The target is a (2Fe-2S) ferredoxin domain-containing protein from Paenibacillus pinisoli. The site, addressed here by a 122-residue nanobody, lies mostly in its C-terminal portion and combines loops with short stretches of helix and strand. All structures and binding outcomes below are computed, and none has been checked by experiment.

Target sequence: MMDSLEKHVFICDGICCVKKGDAHEVIAAFREELKATGMAAKIKVSEVRCMSRCADAGSMVVYPEGVWYQGVSTDDVREIVQQHFIEDRPVQERVAYSLSEEGKFVRSPLFPSDETIV

Starting nanobody: QVQLVESGGGLVQAGASLRLSCAASGSRVNIENNIMGWYRQAPGKQRELVAAIYNGVDTTNYADSVKGRFTISRDRAKNMVYLQMNSLKPEDTAVYYCNFQYFSSYRLYSSWGQGTQVTVSS

Structure prediction before any mutation:
């Protein structure tokens, strides 16, 4: 039911995210963890082919908050579900882009300057 | 909120070292997930990232122009961040700003210090 959703997560399963990361394993791990924590009715997971962020392979976007993760692996799944999805605190170490208080996307200083990949 | 006070700037000769310090205080300094960093701005140029460090795990990032010469570190217990600047060059001359970034209600908040001048003479 869409009216029970709290978040919608878009996980890249495109070639870059499969080859540079374990996208299929990551997606499966998220679905398993959401079931195990009772969050499956609140968090929708959609697989998307490409979000044009191959430099940030392992890409995952969380709606509605506009948090863009990079380098997400199966080791990150439990932490993201517990800390971000349940406790509403993004896992800042993996965030590539997020929204400032002015509503602008801001690149994390933990990662190199964004290359011109659209 | 977060207040930042930088110290340790000065005038030095090329090839010398300096260590910058930044003390963070205020209501939000205890947020476990935060990033502290150093930025710099030379006259007539845009502010640029120098180095950043994640509070949870000591993940770091450096601008290419300072890799191998500068080291960012921190003391979590004291809410301090440091920038060890070795092999200084005249092009490192700038005002250096400390920065603290954290999430509140899914928005990224950023606090800045007032800056400390570093001048490297040839």
């Amino acid at each position: 039911m869409m009216d029970s959703l709290e978040k919608h997560v878009f996980i890249c399963d495109g070639i870059c995210c499969v080859k540079k990361g374990d996208a299929h394993e990551v997606i499966a791990a998220f679905r398993e963890e959401l079931k195990a924590t009772g969050m499956a009715a609140k968090i929708k997971v959609s697989e998307v082919r490409c979000m044009s962020r191959c430099a940030d392979a392992g890409s995952m976007v969380v709606y509605p908050e506009g948090v863009w993760y990079q380098g997400v692996s199966t080791d990150d799944v439990r932490e993201i579900v517990q800390q971000h999805f349940i406790e509403d605190r993004p896992v800042q170490e993996r965030v590539a882009y997020s929204l400032s208080e002015e509503g602008k996307f801001v690149r994390s200083p933990l990662f190199p300057s964004d290359e011109t990949i659209v | 909120q977060v207040q930042l006070v930088e110290s340790g700037g000065g005038l030095v000769q090329a090839g010398a070292s300096l260590r910058l310090s930044c003390a963070a205080s205020g209501s939000r300094v205890n947020i476990e997930n935060n990033i502290m960093g150093w930025y710099r701005q030379a006259p007539g140029k845009q502010r640029e990232l120098v180095a950043a460090i994640y509070n949870g795990v000591d993940t770091t990032n450096y601008a290419d122009s300072v890799k191998g010469r500068f080291t960012i570190s921190r003391d979590r217990a004291k809410n301090m961040v440091y920038l060890q600047m070795n092999s200084l060059k005249p092009e490192d001359t700038a005002v250096y700003y400390c920065n603290f970034q954290y999430f509140s209600s899914y928005r990224l908040y950023s606090s800045w210090g007032q800056g400390t001048q570093v001048t490297v003479s040839s």

Residues are numbered sequentially along each chain, not by an antibody scheme. In the starting model, the nanobody's CDR1, CDR2 and framework residue Leu49 meet a patch formed by target Gln92, Glu93 and Pro109 to Phe111. CDR3 reaches across target Pro90 and Val95 and runs alongside the strand containing Ser98 to Ser100. Each round makes one change to the baseline, meaning the best design so far, and is compared with it.

Round 1 tests Tyr102Trp in CDR3, where the tyrosine only grazes target Gln92. Predicted binding is unchanged, and the baseline stays. Tryptophan makes the same marginal contact, while the backbone hydrogen bond from binder Asn34 to target Gln92 disappears. The larger ring apparently finds no additional surface to cover.

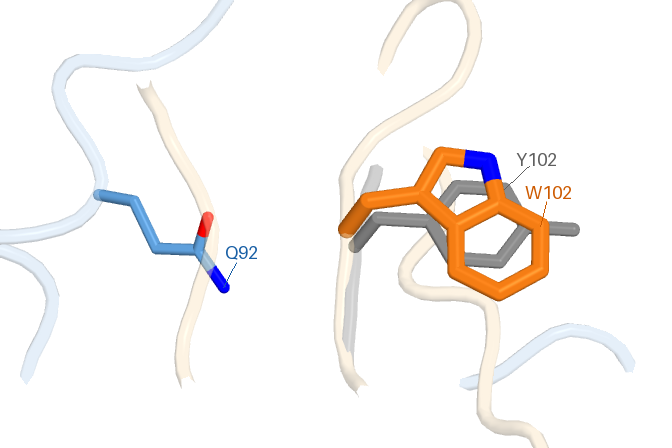
Tyr102Trp beside target Gln92, with the old side chain in gray, the new one in orange and target residues in blue. The close-ups each come from a single predicted structure, whose polar contacts are dashed; only those that persist from model to model count as bonds in the text.

Round 2 introduces Tyr54Arg in CDR2, replacing a ring that rests against target Gln92, Glu93 and Leu110. The predicted effect is strongly negative, and the change is discarded. The complex cannot be placed reliably, so no new contacts can be described. Although Glu93 offers an opposite charge, a flexible arginine is probably a poor substitute for a flat ring against Leu110.

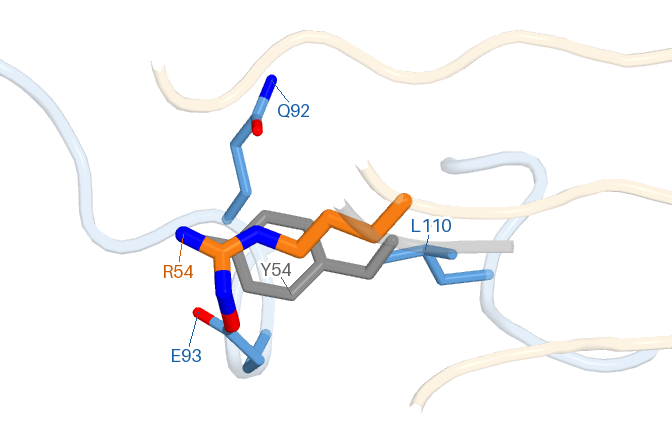
Tyr54Arg with target Gln92, Glu93 and Leu110.

In round 3, the same tyrosine loses its hydroxyl through Tyr54Phe. The change is predicted to be neutral and is not kept. Phenylalanine covers the same target residues, suggesting that the ring matters more than the hydroxyl. Elsewhere, binder Tyr106 loses its hydrogen bond and packing with target Asp88, at no evident cost.

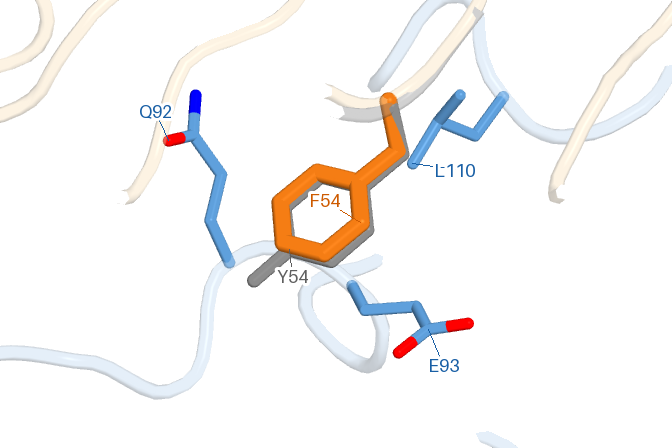
Tyr54Phe with target Gln92, Glu93 and Leu110.

Round 4 enlarges that ring with Tyr54Trp. Predicted binding is about level with the baseline, which is retained. Tryptophan also lies against target Gln92, Glu93 and Leu110, while binder Asn34 loses its hydrogen bond to Gln92. The position seems to accept aromatic side chains of different sizes without rewarding extra bulk.

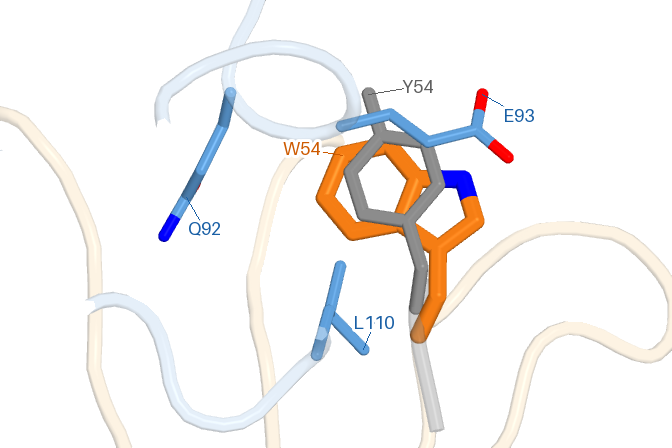
Tyr54Trp with target Gln92, Glu93 and Leu110.

Round 5 turns to Tyr109Arg in CDR3, where the tyrosine leans on target Glu101. The variant performs like the baseline in silico and is set aside. Arginine keeps the packing and adds a salt bridge to Glu101, while the bond between binder Asn34 and target Gln92 is lost. An exposed ion pair often gains little, because both charges already interact well with water.

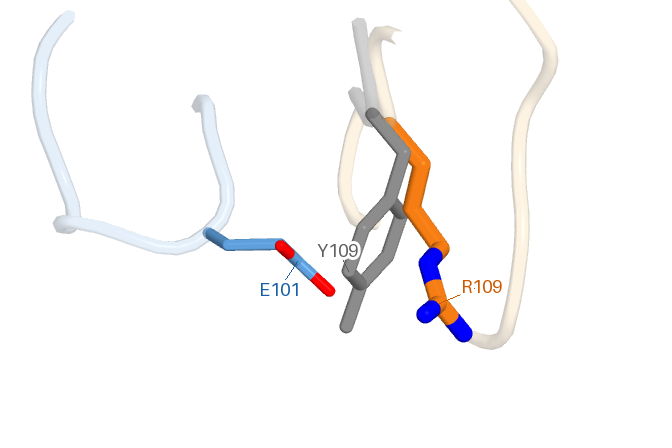
Tyr109Arg with target Glu101.

The change in round 6 is Leu108Val. This CDR3 leucine pairs its backbone with those of target Leu99 and Glu101, and its side chain touches Val106. Predicted binding is unchanged, so leucine stays. Valine keeps the backbone bond to Leu99 and packs against Ser98, but loses Glu101 and Val106. Binder Phe103 gains contact with target Val67, while binder Asn34, Ile35 and Phe103 lose contacts with Gln92. A smaller hydrophobic residue thus appears tolerable, with some rearrangement.

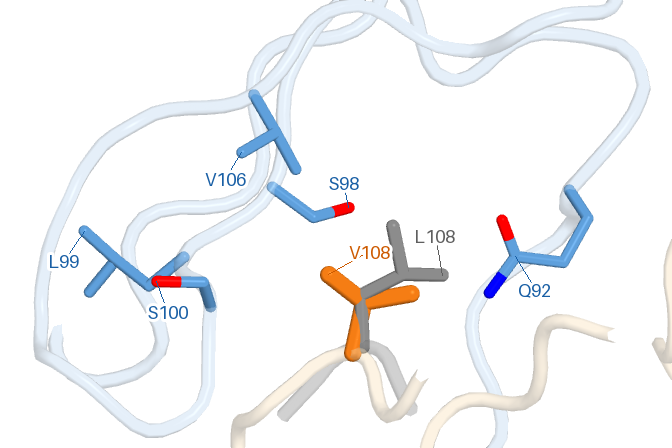
Leu108Val with target Gln92, Ser98, Leu99, Ser100 and Val106.

Round 7 makes Asn61Arg in CDR2. The asparagine hydrogen-bonds to the backbone of target Pro109 and Phe111 and sits against Leu110 and Phe111. The variant is expected to be a much weaker binder and is dropped. No dependable binding mode emerges. A short amide probably matches the spacing of this loop's backbone in a way that a long, charged side chain cannot.

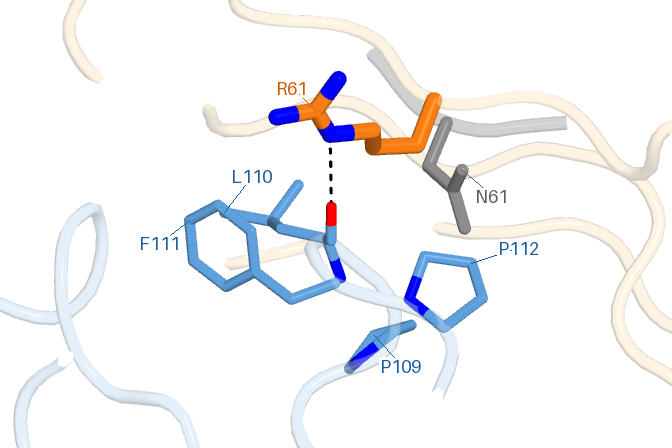
Asn61Arg with target Pro109, Leu110, Phe111 and Pro112.

Round 8 examines Val57Asn, at a CDR2 position that just brushes target Glu93. The predicted effect is neutral, and valine is retained. Asparagine forms a hydrogen bond to Glu93, while binder Tyr106 loses its bond to target Asp88. The new bond may be too peripheral to matter, or the gain and loss may cancel.

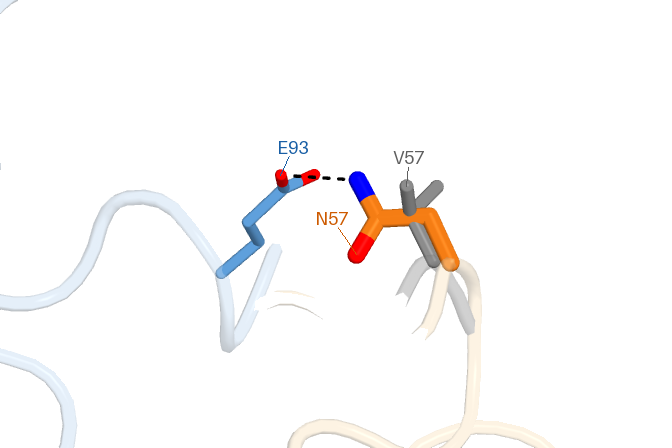
Val57Asn with target Glu93.

Round 9 applies Ser105Gly to a CDR3 residue with no persistent target contact. Predicted binding is improved, and this variant becomes the baseline. Glycine makes only glancing contact with target Asp88 and Pro90. Binder Tyr106 loses its hydrogen bond and packing with Asp88, and binder Leu108 no longer touches target Val106. These contacts do not explain the gain. One possibility is that glycine, which allows backbone angles unfavorable to other residues, eases the turn in CDR3.

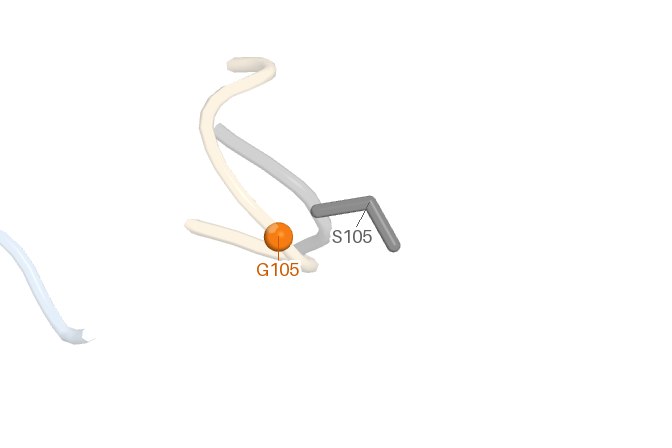
Close-up of Ser105Gly, with no target residue near enough to be drawn.

Round 10 repeats Tyr102Trp, now alongside Gly105, with the tyrosine still only skimming target Gln92. Predicted binding is again unchanged, and tyrosine stays. Tryptophan remains at the margin of Gln92, so the altered loop seems to offer it no new packing surface.

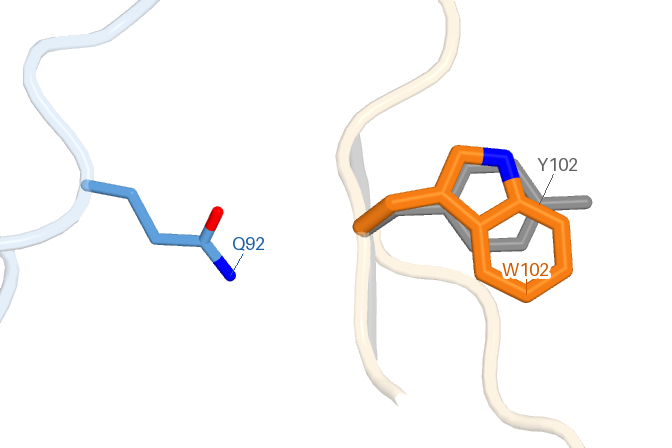
Tyr102Trp with target Gln92.

In round 11, Met36Leu alters a CDR1 residue that has no lasting contact with the target. The variant outperforms the baseline in silico and replaces it. Leucine does not engage the target either, but nearby binder Asn33 now hydrogen-bonds to the backbone of target Pro90 and Gln92. The effect is probably indirect: a branched, less flexible side chain may pack differently within the nanobody and bring CDR1 into position.

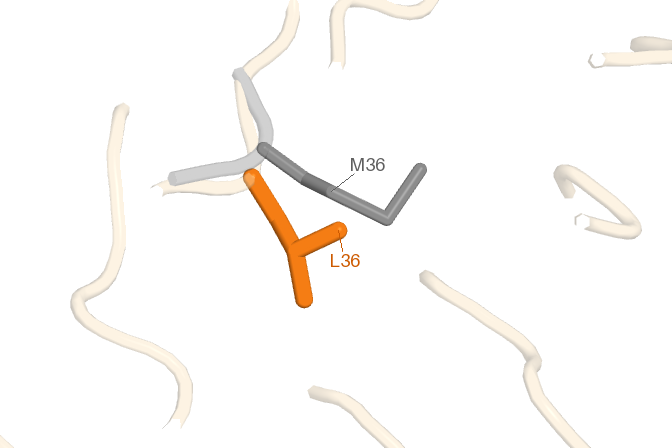
Close-up of Met36Leu, with no target residue near enough to be drawn.

Round 12 tests Ile35Arg at the adjacent CDR1 position, where isoleucine nestles against target Gln92, Pro109 and Leu110. The change is predicted to be strongly deleterious and is not adopted. The model no longer settles on a credible complex. Arginine likely removes a close hydrophobic fit and forces a charge against the nonpolar Pro109 and Leu110.

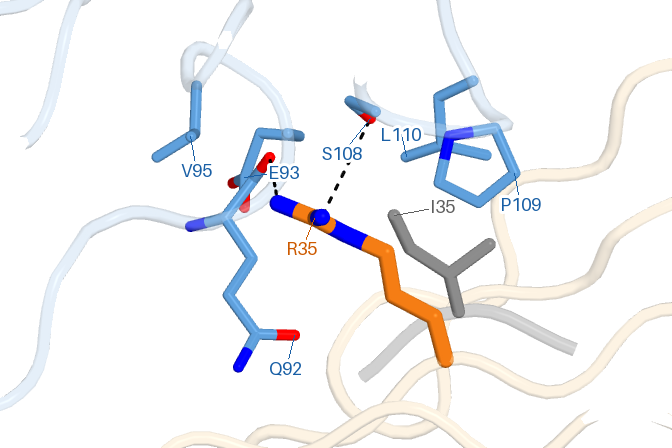
Ile35Arg with target Gln92, Glu93, Val95, Ser108, Pro109 and Leu110.

Round 13 introduces Leu108Glu. In the current baseline, this leucine engages target Leu99 and Glu101 through backbone hydrogen bonds. Predicted binding is reduced, so leucine remains. Glutamate preserves the backbone pairing and adds hydrogen bonds to target Gln92 and Ser98. Since valine is tolerated here, the charge is a likelier problem than the loss of leucine's shape. The added bonds may not repay the cost of partly removing a carboxylate from water.

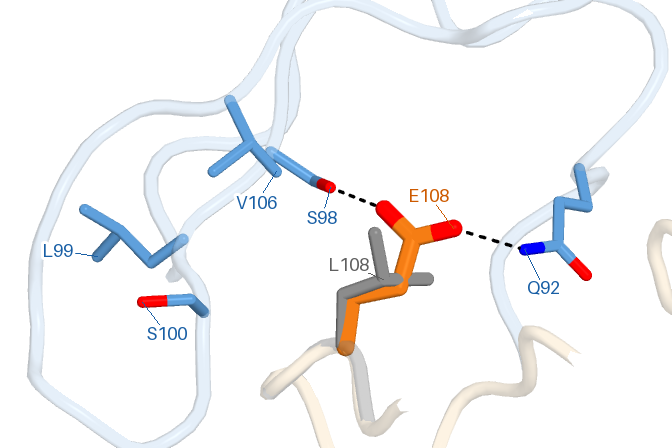
Leu108Glu with target Gln92, Ser98, Leu99, Ser100 and Val106.

Round 14 makes Ile31Asp, at a CDR1 position without a sustained target contact. The predicted effect is positive, and Asp31 joins Gly105 and Leu36 in the baseline. Aspartate also stays clear of the target, and the contacts offer no explanation. A small polar residue may simply suit the loop's conformation or its exposure to solvent.

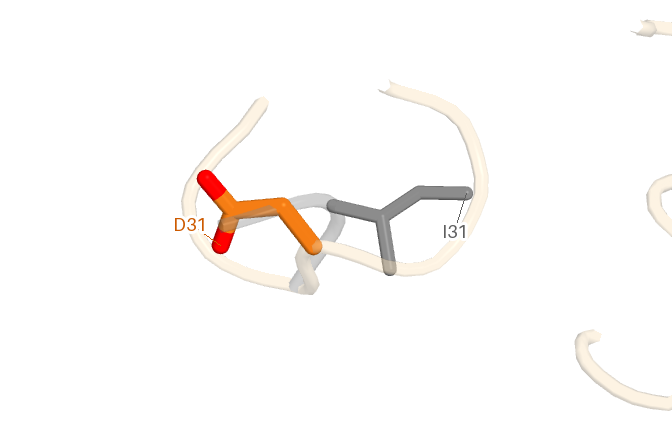
Close-up of Ile31Asp, with no target residue near enough to be drawn.

The change in round 15 is Asn33Ser, in CDR1, where the amide hydrogen-bonds to the backbone of target Pro90 and Gln92. The variant underperforms in silico by a wide margin and is discarded. Serine bonds to target Gln83 instead. Binder Asn61 also loses its bond to the backbone of target Phe111, and binder Gln101 loses a backbone hydrogen bond with target Gln92. Serine is probably too short to bridge the same backbone groups, and the disturbance appears to spread across the interface.

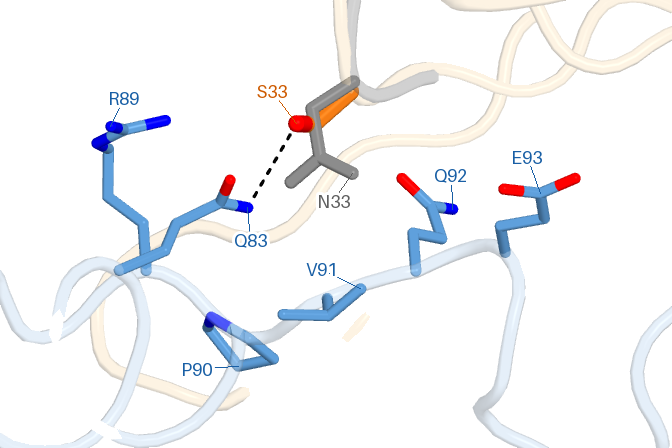
Asn33Ser with target Gln83, Arg89, Pro90, Val91, Gln92 and Glu93.

Round 16 examines Ser104Arg in CDR3, where serine makes no regular contact with the target. Predicted binding is essentially the same, and the baseline stands. Arginine finds no partner either, although binder Asn33 gains packing against target Gln92. The side chain probably points into solvent, where its size and charge matter little.

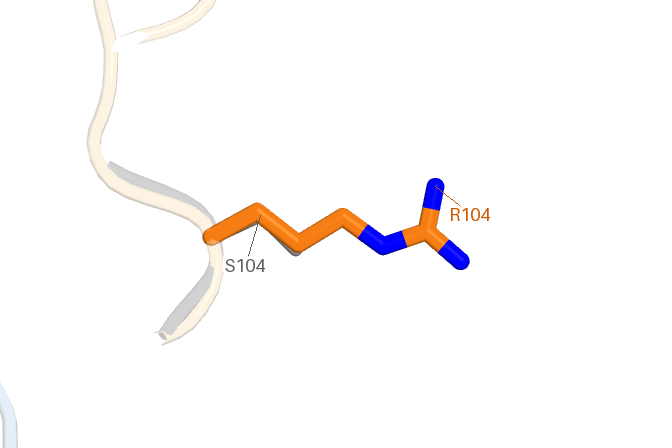
Close-up of Ser104Arg, with no target residue near enough to be drawn.

Round 17 revisits Tyr54Phe in the current baseline, where the tyrosine still covers target Gln92, Glu93 and Leu110. The change is once more predicted to be neutral and is not carried forward. Phenylalanine reproduces the packing, which again suggests that the hydroxyl is dispensable.

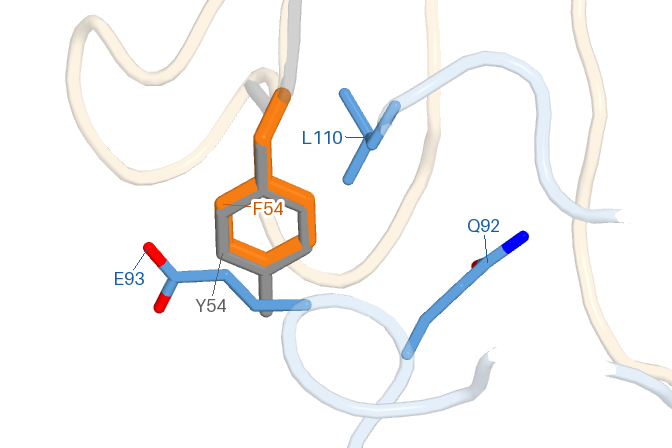
Tyr54Phe with target Gln92, Glu93 and Leu110.

Round 18 returns to Tyr109Arg, replacing the ring that rests on target Glu101. Predicted binding is unchanged, and tyrosine is kept. Arginine again packs against Glu101 and forms a salt bridge, this time with no contact lost elsewhere. The ion pair therefore seems to be worth about as much as the ring it replaces.

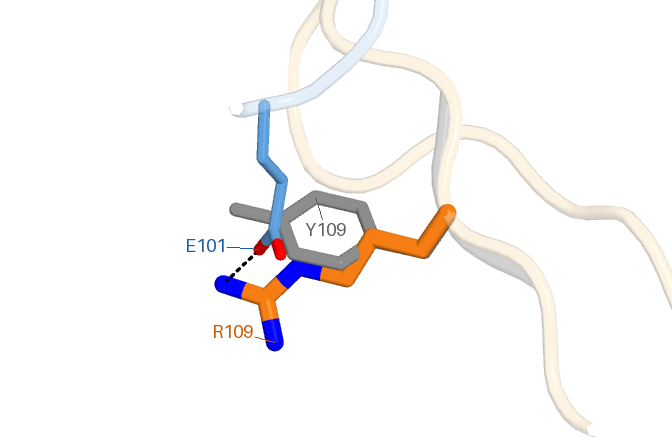
Tyr109Arg with target Glu101.

Round 19 tests Phe103Trp in CDR3, where the ring lies among target Pro90, Gln92, Val95 and Ser98. The variant is expected to be a weaker binder, so phenylalanine stays. Tryptophan retains those contacts, reaches target Val67 and hydrogen-bonds to Gln92, while binder Asn33 gains packing against Gln92. The added contacts do not account for the decline, though the larger ring may strain a space that phenylalanine already fills.

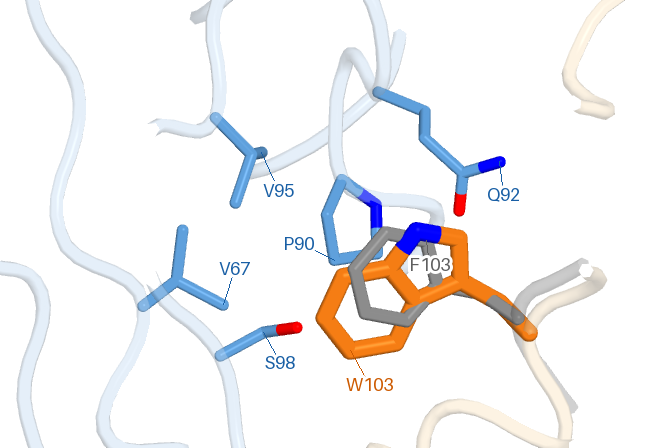
Phe103Trp with target Val67, Pro90, Gln92, Val95 and Ser98.

The best design overall is the baseline reached in round 14, carrying Ile31Asp, Met36Leu and Ser105Gly. Its predicted binding is greatly improved over the start, although confidence in the modelled interface is only moderate.

Final nanobody: QVQLVESGGGLVQAGASLRLSCAASGSRVNDENNILGWYRQAPGKQRELVAAIYNGVDTTNYADSVKGRFTISRDRAKNMVYLQMNSLKPEDTAVYYCNFQYFSGYRLYSSWGQGTQVTVSS

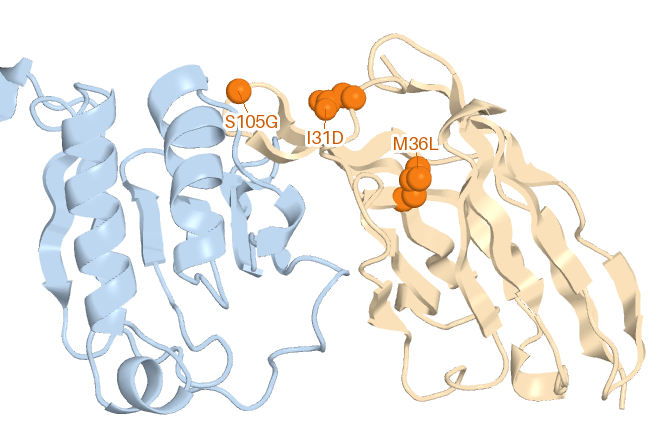
The final complex, with the target in pale blue, the binder in pale orange and side chains that differ from the start as orange spheres.

For this target, the predictions favor hydrophobic cover of the patch around Gln92, Pro109 and Leu110, supplied by isoleucine at binder position 35 and an aromatic ring at 54, whether tyrosine, phenylalanine or tryptophan. They favor asparagine at binder positions 33 and 61, bonding to the target backbone at Pro90 and Gln92 and at Pro109 and Phe111, respectively. In CDR3, they prefer phenylalanine over tryptophan at 103, and leucine or valine at 108, whose backbone pairs with target Leu99. Binder Tyr106 also meets target Lys7, Glu65, Asp88 and Pro90 in the final model, and binder Thr59 bonds to target Glu93, but neither position is tested.

The predicted gains all come from loop positions with little or no target contact: aspartate at 31, leucine at 36 and glycine at 105, which may help present the contacting residues. The substitutions tried at binder positions 57, 102, 104 and 109 make little difference, even where they add a hydrogen bond or salt bridge. The predictions argue most strongly against arginine at 35, 54 or 61 and serine at 33, and also disfavor glutamate at 108 and tryptophan at 103, despite the extra contacts these last two make.